The target is a YlmC/YmxH family sporulation protein from Alkalibaculum, or possibly one domain of it. The site is a patch of strands and loops drawn from two stretches of the chain, one near each end.

Target sequence: MRFGELRDREIINIETGEKLGTFGNCELDIDISTGQIISIIVIEGAGSFFSFLGKQEESKTVIPWENIKKIGKDTIMVCI

The binder is a 112-residue nanobody, starting from this sequence: EVQLVESGGGLVQAGGSLRLSCVASGITLEDHFLAWYRQPPGNERDWVATIYREDTFYADSVKGRFTVSRDNAKNTLYLQMNSLEPEDTATYYCWDKEADIWGQGTLVTVSS

This is the structural model for those sequences.
């Protein structure tokens, strides 16, 4: 599976059902010495109208890579 | 008016199987985030399994033994429990996130 195929999948807290964001809108924290992915960084508030106009602080949720429990057909299910 | 009602609990010997049902009224379960939780005697409520659309997820302690499913025509959530162990003894609850409601629980007792 290619990375771009995950772009539209929803990132969901497996226990609570909270929708944390879409994979295509996340950043990756990568250890460049090993090539290992350390975490997925879900950015909330990015691209909002108020973000364009001013300094509204975006919230970031850091999800360690080991906390991804399953990549489903429509979802990426995580523990937080 | 809006309810989830669990059934199917009971006493079973270790190694046995049970199927729990969670029937919804007043809401439609299709496309909802649905989960099973359990509360062992004297302990906190623990997550067991989740179903959302076509994707299912399980706690490590039940993976390979339990199967969650949904029948949209009957508006019913199921939990098939196989290879039951005494540690599975608990009251089992279903939960619908969108409605934020719980059922009353159904007791499962697994004897050695």
């Amino acid at each position: 599976m290619r990375f771009g195929e995950l772009r539209d999948r929803e990132i969901i807290n497996i226990e609570t059902g909270e929708k944390l964001g879409t994979f295509g809108n996340c950043e990756l924290d990568i250890d460049i010495s090993t090539g290992q992915i350390i975490s997925i960084i879900v950015i909330e508030g990015a691209g909002s109208f108020f973000s364009f106009l001013g300094k509204q602080e975006e919230s970031k949720t850091v999800i360690p890579w080991e906390n991804i429990k399953k990549i489903g057909k429509d979802t990426i299910m995580v523990c937080i | 008016e809006v309810q989830l009602v669990e059934s199917g609990g009971g006493l079973v010997q270790a190694g046995g199987s049970l199927r729990l049902s969670c029937v919804a009224s007043g809401i439609t379960l299709e496309d909802h985030f649905l989960a099973w939780y359990r509360q062992p005697p004297g302990n906190e409520r623990d997550w067991v399994a989740t179903i959302y659309r076509e994707d299912t997820f399980y706690a490590d302690s039940v993976k390979g033994r339990f199967t969650v499913s949904r029948d949209n025509a009957k508006n019913t959530l199921y939990l098939q429990m196989n290879s039951l162990e005494p540690e599975d003894t608990a009251t089992y609850y279903c939960w619908d996130k969108e409605a934020d409601i719980w059922g009353q629980g159904t007791l499962v007792t697994v004897s050695s």

The two stretches of the target run from I12 to K19 and from K69 to M77. Each chain is numbered sequentially, so the nanobody positions follow no antibody numbering scheme. Every structure and binding outcome here is predicted by computation, and none has been measured. The starting design, which is the first to stand as the best design so far, cannot be placed on the target with any confidence.

The first mutant changes F to N at position 33 in CDR1 and D to K at position 55 in CDR2, and it is predicted to underperform the starting design. An aromatic ring becomes a small amide and a negative charge turns positive. Neither design has a reliable pose, so I can't blame a particular contact or separate the two changes.

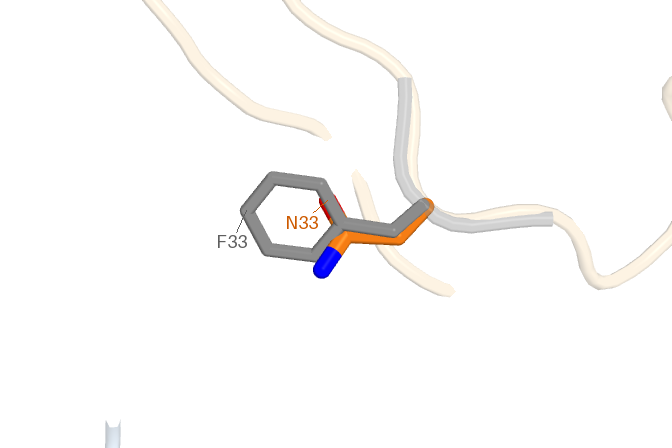
F to N at binder position 33, with no target residue near enough to draw; in the close-ups the old side chain is gray, the new one orange and target residues blue. In every panel, a dashed line is a polar contact in that particular model; the text goes by what most predictions agree on, which may be fewer bonds.

With F to W at position 57 in CDR2, predicted binding is flat against the best design so far. Tryptophan offers a larger aromatic face, but the binder's placement stays uncertain, and the change is not kept.

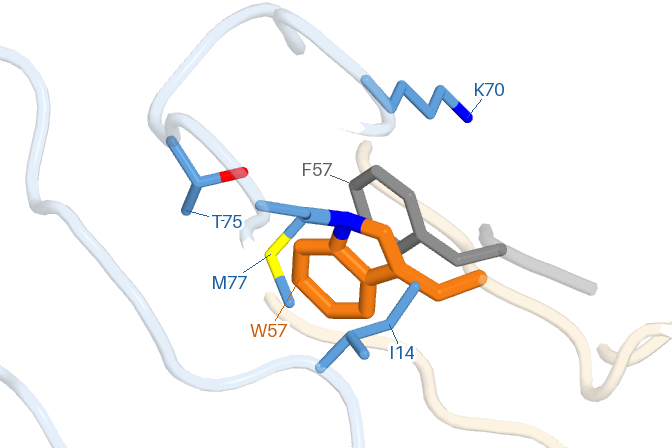
F to W at position 57, with target residues I14, K70, T75 and M77.

The mutant with Y to R at position 52, also in CDR2, is judged about equivalent in predicted binding. Trading the ring for a long, positively charged side chain does not settle the nanobody onto the target.

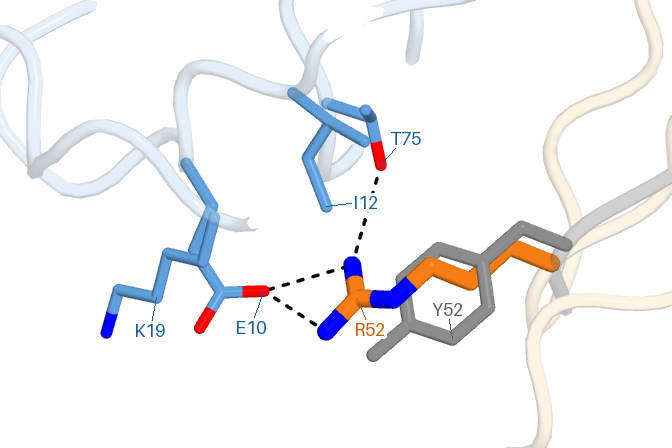
Y to R at position 52, with target residues E10, I12, K19 and T75.

I'd call W to Q at position 95 in CDR3 neutral for predicted binding. Losing so large a ring might be expected to cost something, but there is no dependable interface here in which to see a loss.

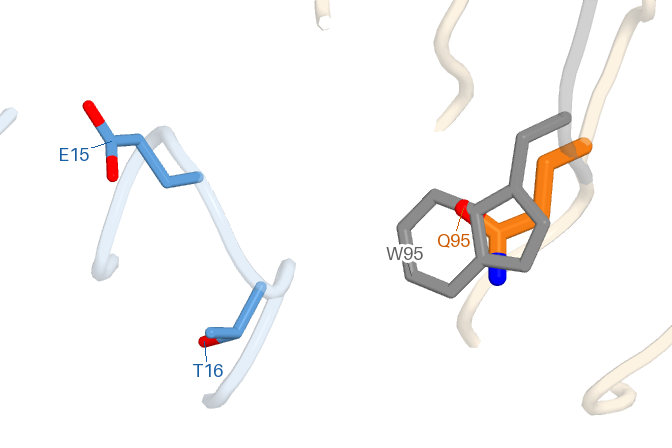
W to Q at position 95, with target residues E15 and T16.

Changing F to L at position 33 together with D to V at position 55 yields a binder expected to grip the target less firmly. Both new side chains are aliphatic, and one replaces a charge. The pose remains unresolved, so contacts offer no explanation.

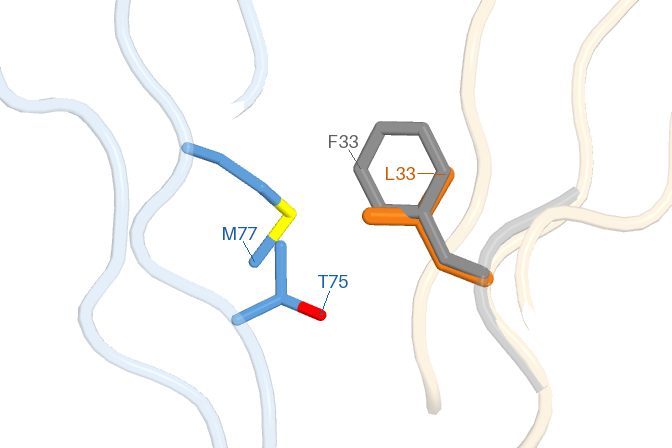
F to L at position 33, with target residues T75 and M77.

Y to D at position 52 matches the best design so far in the predictions. A short acid does no more here than the long, basic arginine did, so charge of either sign seems insufficient to anchor the loop.

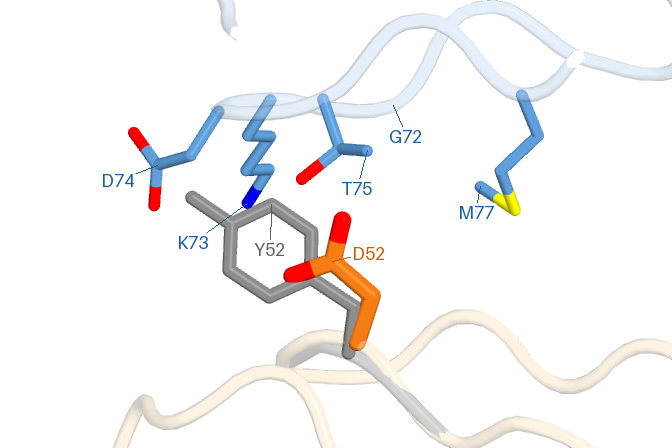
Y to D at position 52, with target residues G72 to T75 and M77.

With F to N at position 33 and F to Y at position 57, predicted binding goes down. Both positions become more polar, although 57 keeps its ring. Again there is no trustworthy pose, and either change could be responsible.

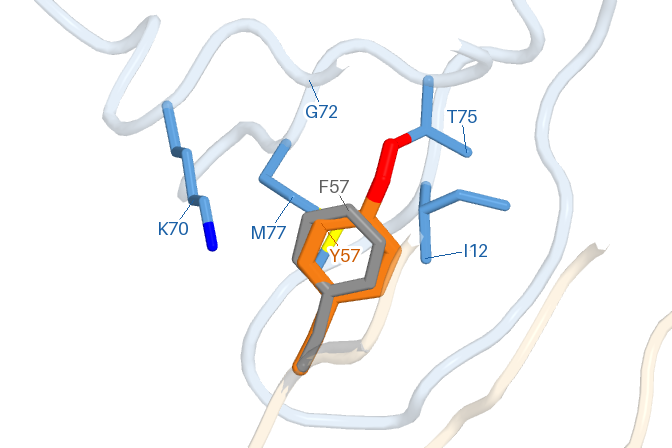
F to Y at position 57, with target residues I12, K70, G72, T75 and M77.

The mutant with Y to Q at position 52 comes out about level in computed binding. Glutamine can both donate and accept hydrogen bonds, but no partner for it can be identified with confidence.

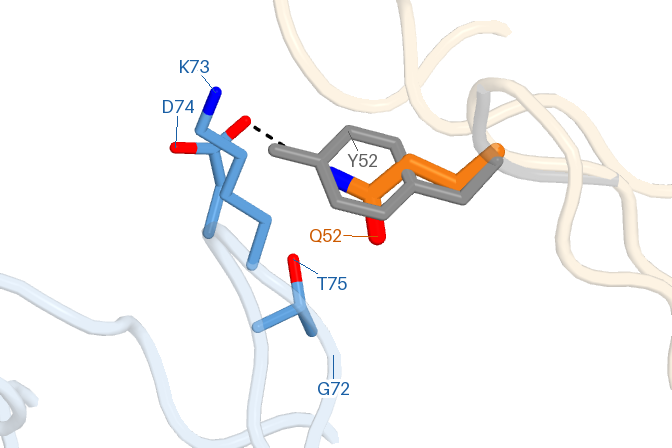
Y to Q at position 52, with target residues G72 to T75.

I'd call F to N at position 33 with F to A at position 57 neutral for predicted binding. Two rings are gone and the binder is still unplaced. The same asparagine appeared in two mutants that fared worse, so it evidently doesn't dictate the outcome by itself.

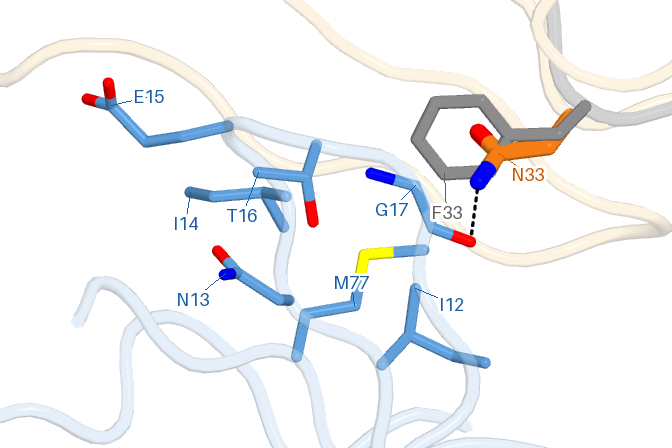
F to N at position 33, with target residues I12 to G17 and M77.

K to F at position 97 in CDR3 yields a binder predicted to hold the target less firmly. A flexible, positively charged side chain becomes a rigid hydrophobic one. The loss belongs to this single change, though without a credible pose I can't give it a structural cause.

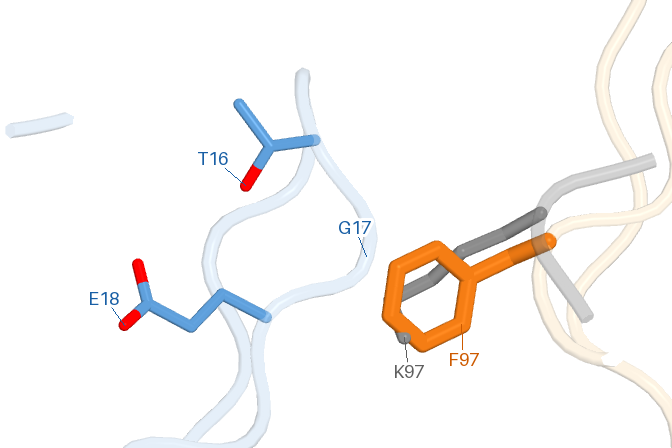
K to F at position 97, with target residues T16, G17 and E18.

Y to S at position 52 with F to L at position 57 is predicted to match the best design so far. Both changes reduce bulk in CDR2, and the binder's position remains as unclear as before.

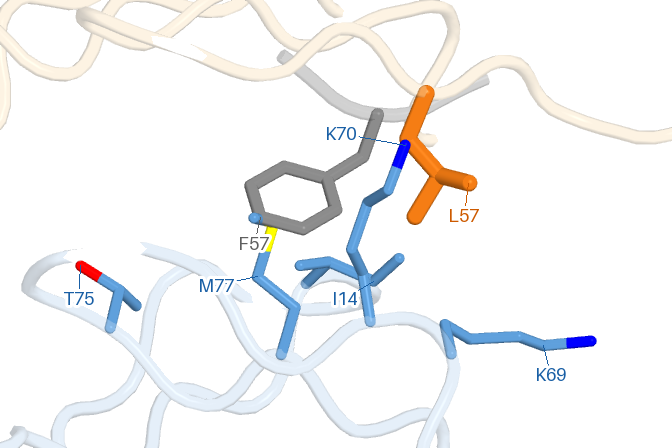
F to L at position 57, with target residues I14, K69, K70, T75 and M77.

With F to Y at position 33, predicted binding is flat. This adds only a hydroxyl to the ring, and it produces no convincing docking arrangement.

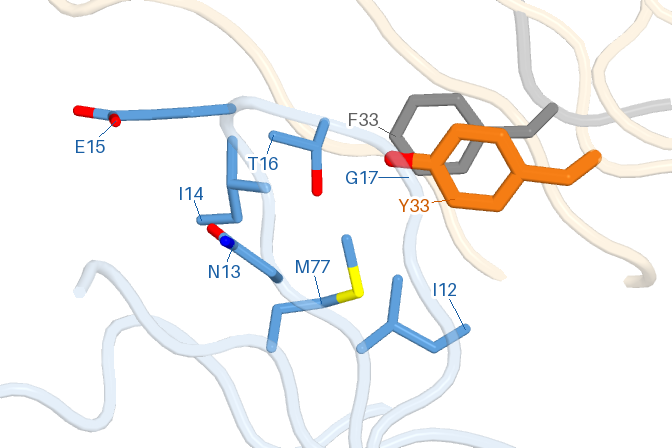
F to Y at position 33, with target residues I12 to G17 and M77.

The mutant with Y to H at position 52 is judged about equivalent in modelled binding. A smaller, polar ring leaves the pose undecided, and the starting sequence is still the best design so far.

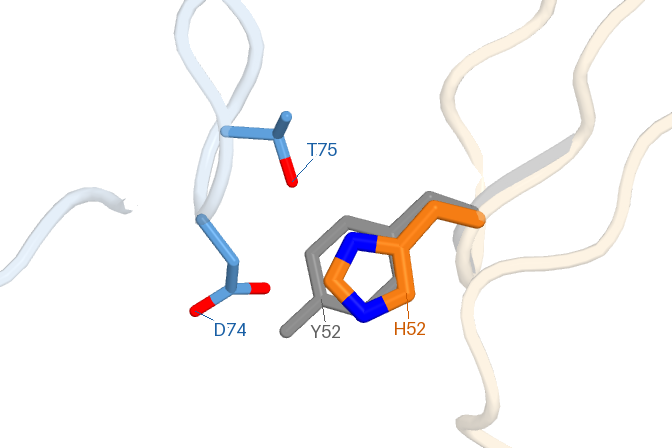
Y to H at position 52, with target residues D74 and T75.

I'd call Y to L at position 52 a winner for predicted binding. The nanobody now takes up a confident pose, with L52 resting against the target's M77. Leucine and methionine are natural hydrophobic partners. My inference is that this spot suits a moderately sized, wholly nonpolar side chain, which neither tyrosine nor the R, D, Q, S and H replacements supply. L52 is carried forward.

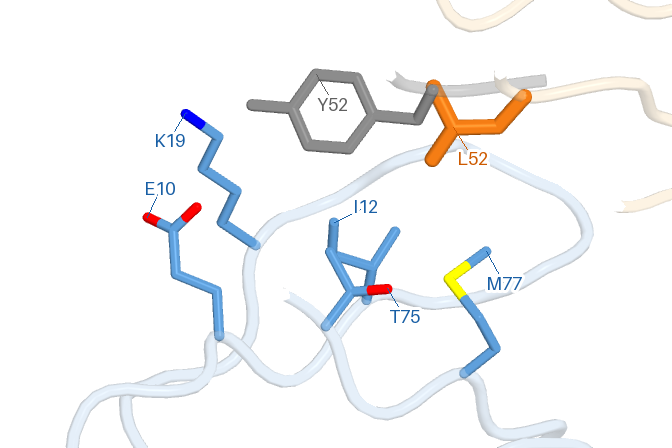
Y to L at position 52, with target residues E10, I12, K19, T75 and M77.

K to R at position 97 yields a binder predicted to grip more firmly than the best design so far. The lysine lay against the target's T16 and G17. Arginine gives up T16, stays against G17 and adds a hydrogen bond to its backbone. The charge is unchanged, so the gain plausibly comes from the reach and multiple donors of the guanidinium group, aimed at a glycine that has no side chain to shield its backbone.

The surroundings adjust too. The binder's W47 gains a hydrogen bond to the backbone of target I14 and its W95 meets G17, while its F33 loses touch with E15 and T16. R97 is kept alongside L52.

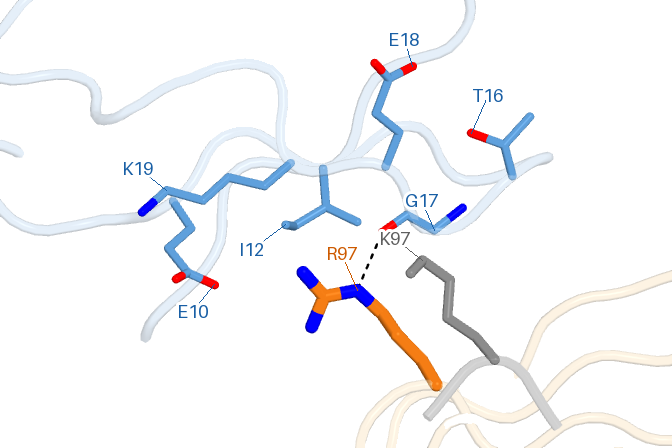
K to R at position 97, with target residues E10, I12 and T16 to K19.

D to T at position 55 is predicted to match the best design so far. The aspartate touched the target's K70 and formed a salt bridge with it. Threonine cannot pair charges, but it stays against K70 and also reaches M77. Elsewhere, the binder's W47 loses its hydrogen bond to I14 and its F57 loses contact with K70. Either the new packing offsets these losses or they were worth little, as is often true of exposed salt bridges. The change is not adopted.

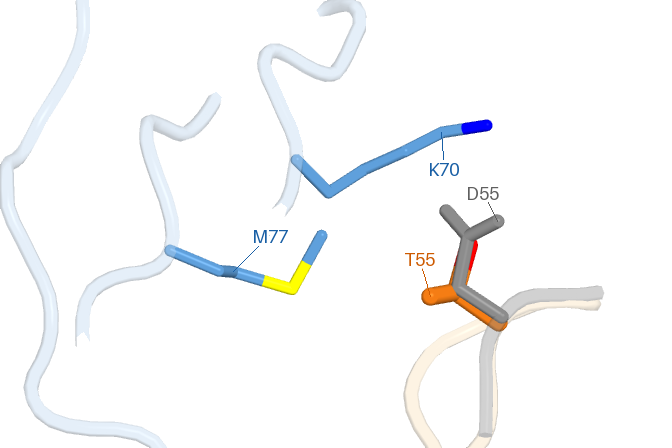
D to T at position 55, with target residues K70 and M77.

With T to I at position 50 in CDR2, predicted binding goes down. The threonine hydrogen-bonded to the backbone of the target's I14, whereas isoleucine has no hydroxyl and merely leans on that residue. The binder also loses the backbone hydrogen bonds from Y37 to E15 and from W47 to I14, along with F33's contact with I14, and its D46 comes close to the like-charged E15.

New contacts from binder L52 to target T75, and a salt bridge from binder E54 to target K73, don't make up for this. I infer that the small hydroxyl-bearing side chain helps seat the whole face against I14 and E15, so T50 stays.

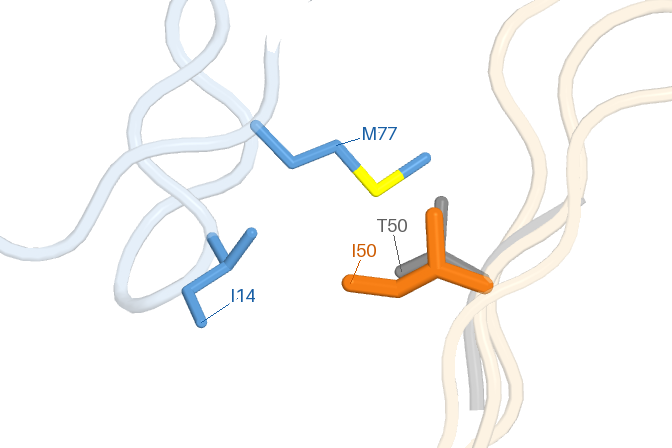
T to I at position 50, with target residues I14 and M77.

The mutant with R to F at position 97 is judged far worse in predicted binding. Arginine both touched the target's G17 and hydrogen-bonded to its backbone. Phenylalanine cannot make that bond, and the complex no longer has a reliable pose at all. It has now fared worse than both lysine and arginine, which suggests that this position needs a flexible, basic side chain. R97 stays.

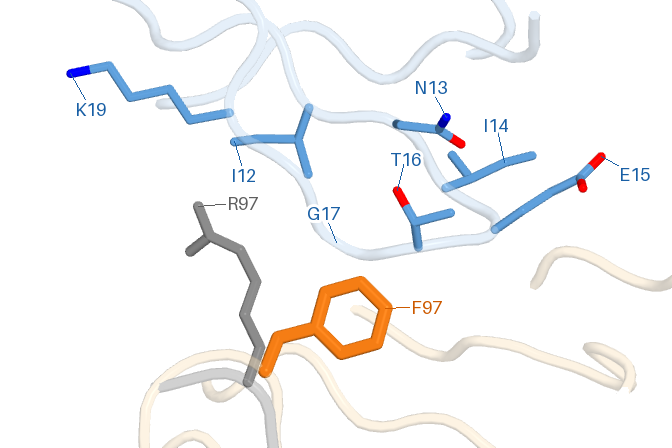
R to F at position 97, with target residues I12 to G17 and K19.

I'd call R to E at position 53 in CDR2, together with D to T at position 55, a winner for predicted binding. R53 made a salt bridge with the target's D74, so reversing its charge looks risky, and E53 does sit close to that acid. But it nestles against G72, K73, D74, T75 and M77, hydrogen-bonding to the backbone of K73, D74 and T75 and to the T75 side chain. A carboxylate is well suited to gathering the backbone NH groups of a turn, which probably outweighs the repulsion.

T55 keeps contact with the target's K70 without the salt bridge. The binder's L52 gains T75, and its W47 loses the hydrogen bond to I14. Since D to T alone was neutral on the same background, E53 is the likely source of the gain, although it was never tried alone. Both changes are kept.

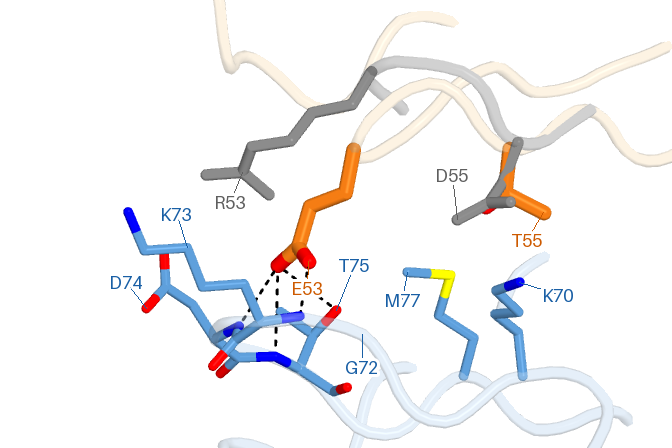
R to E at position 53 and D to T at position 55, with target residues K70, G72 to T75 and M77.

That makes the best design overall the one with L52, E53, T55 and R97. It has a confidently modelled interface and is predicted to bind far better than the start.

Final sequence: EVQLVESGGGLVQAGGSLRLSCVASGITLEDHFLAWYRQPPGNERDWVATILEETTFYADSVKGRFTVSRDNAKNTLYLQMNSLEPEDTATYYCWDREADIWGQGTLVTVSS

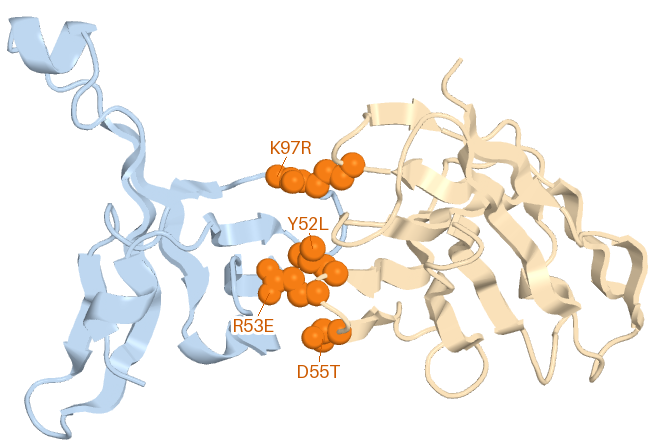
The whole final complex, with the target pale blue, the binder pale orange and the side chains that differ from the start as orange spheres.

What the predictions favor on this target is hydrophobic packing surrounded by hydrogen bonds to its backbone. The binder's L52 covers T75 and M77, F57 lies against I14, K69 and M77, and F33 against I12, I14 and G17. Framework W47 rests on I14 and E15, and W95 on T16 and G17. Of these, only leucine at 52 has a clear case over its alternatives, because the other positions were either left alone or varied before there was a reliable pose.

For the polar contacts, the models favor arginine at 97 for the G17 backbone, threonine at 50 for the I14 backbone and, probably, glutamate at 53 for the K73 to T75 turn. Framework Y37 adds a bond to the E15 backbone, while position 55 accepts either aspartate or threonine beside K70. The predictions argue against replacing the hydrogen-bonding side chains at 50 and 97 with hydrophobic ones, and against polar or charged residues at 52. They also caution against choosing by charge pairing alone, since the best design gives up the salt bridges to both K70 and D74.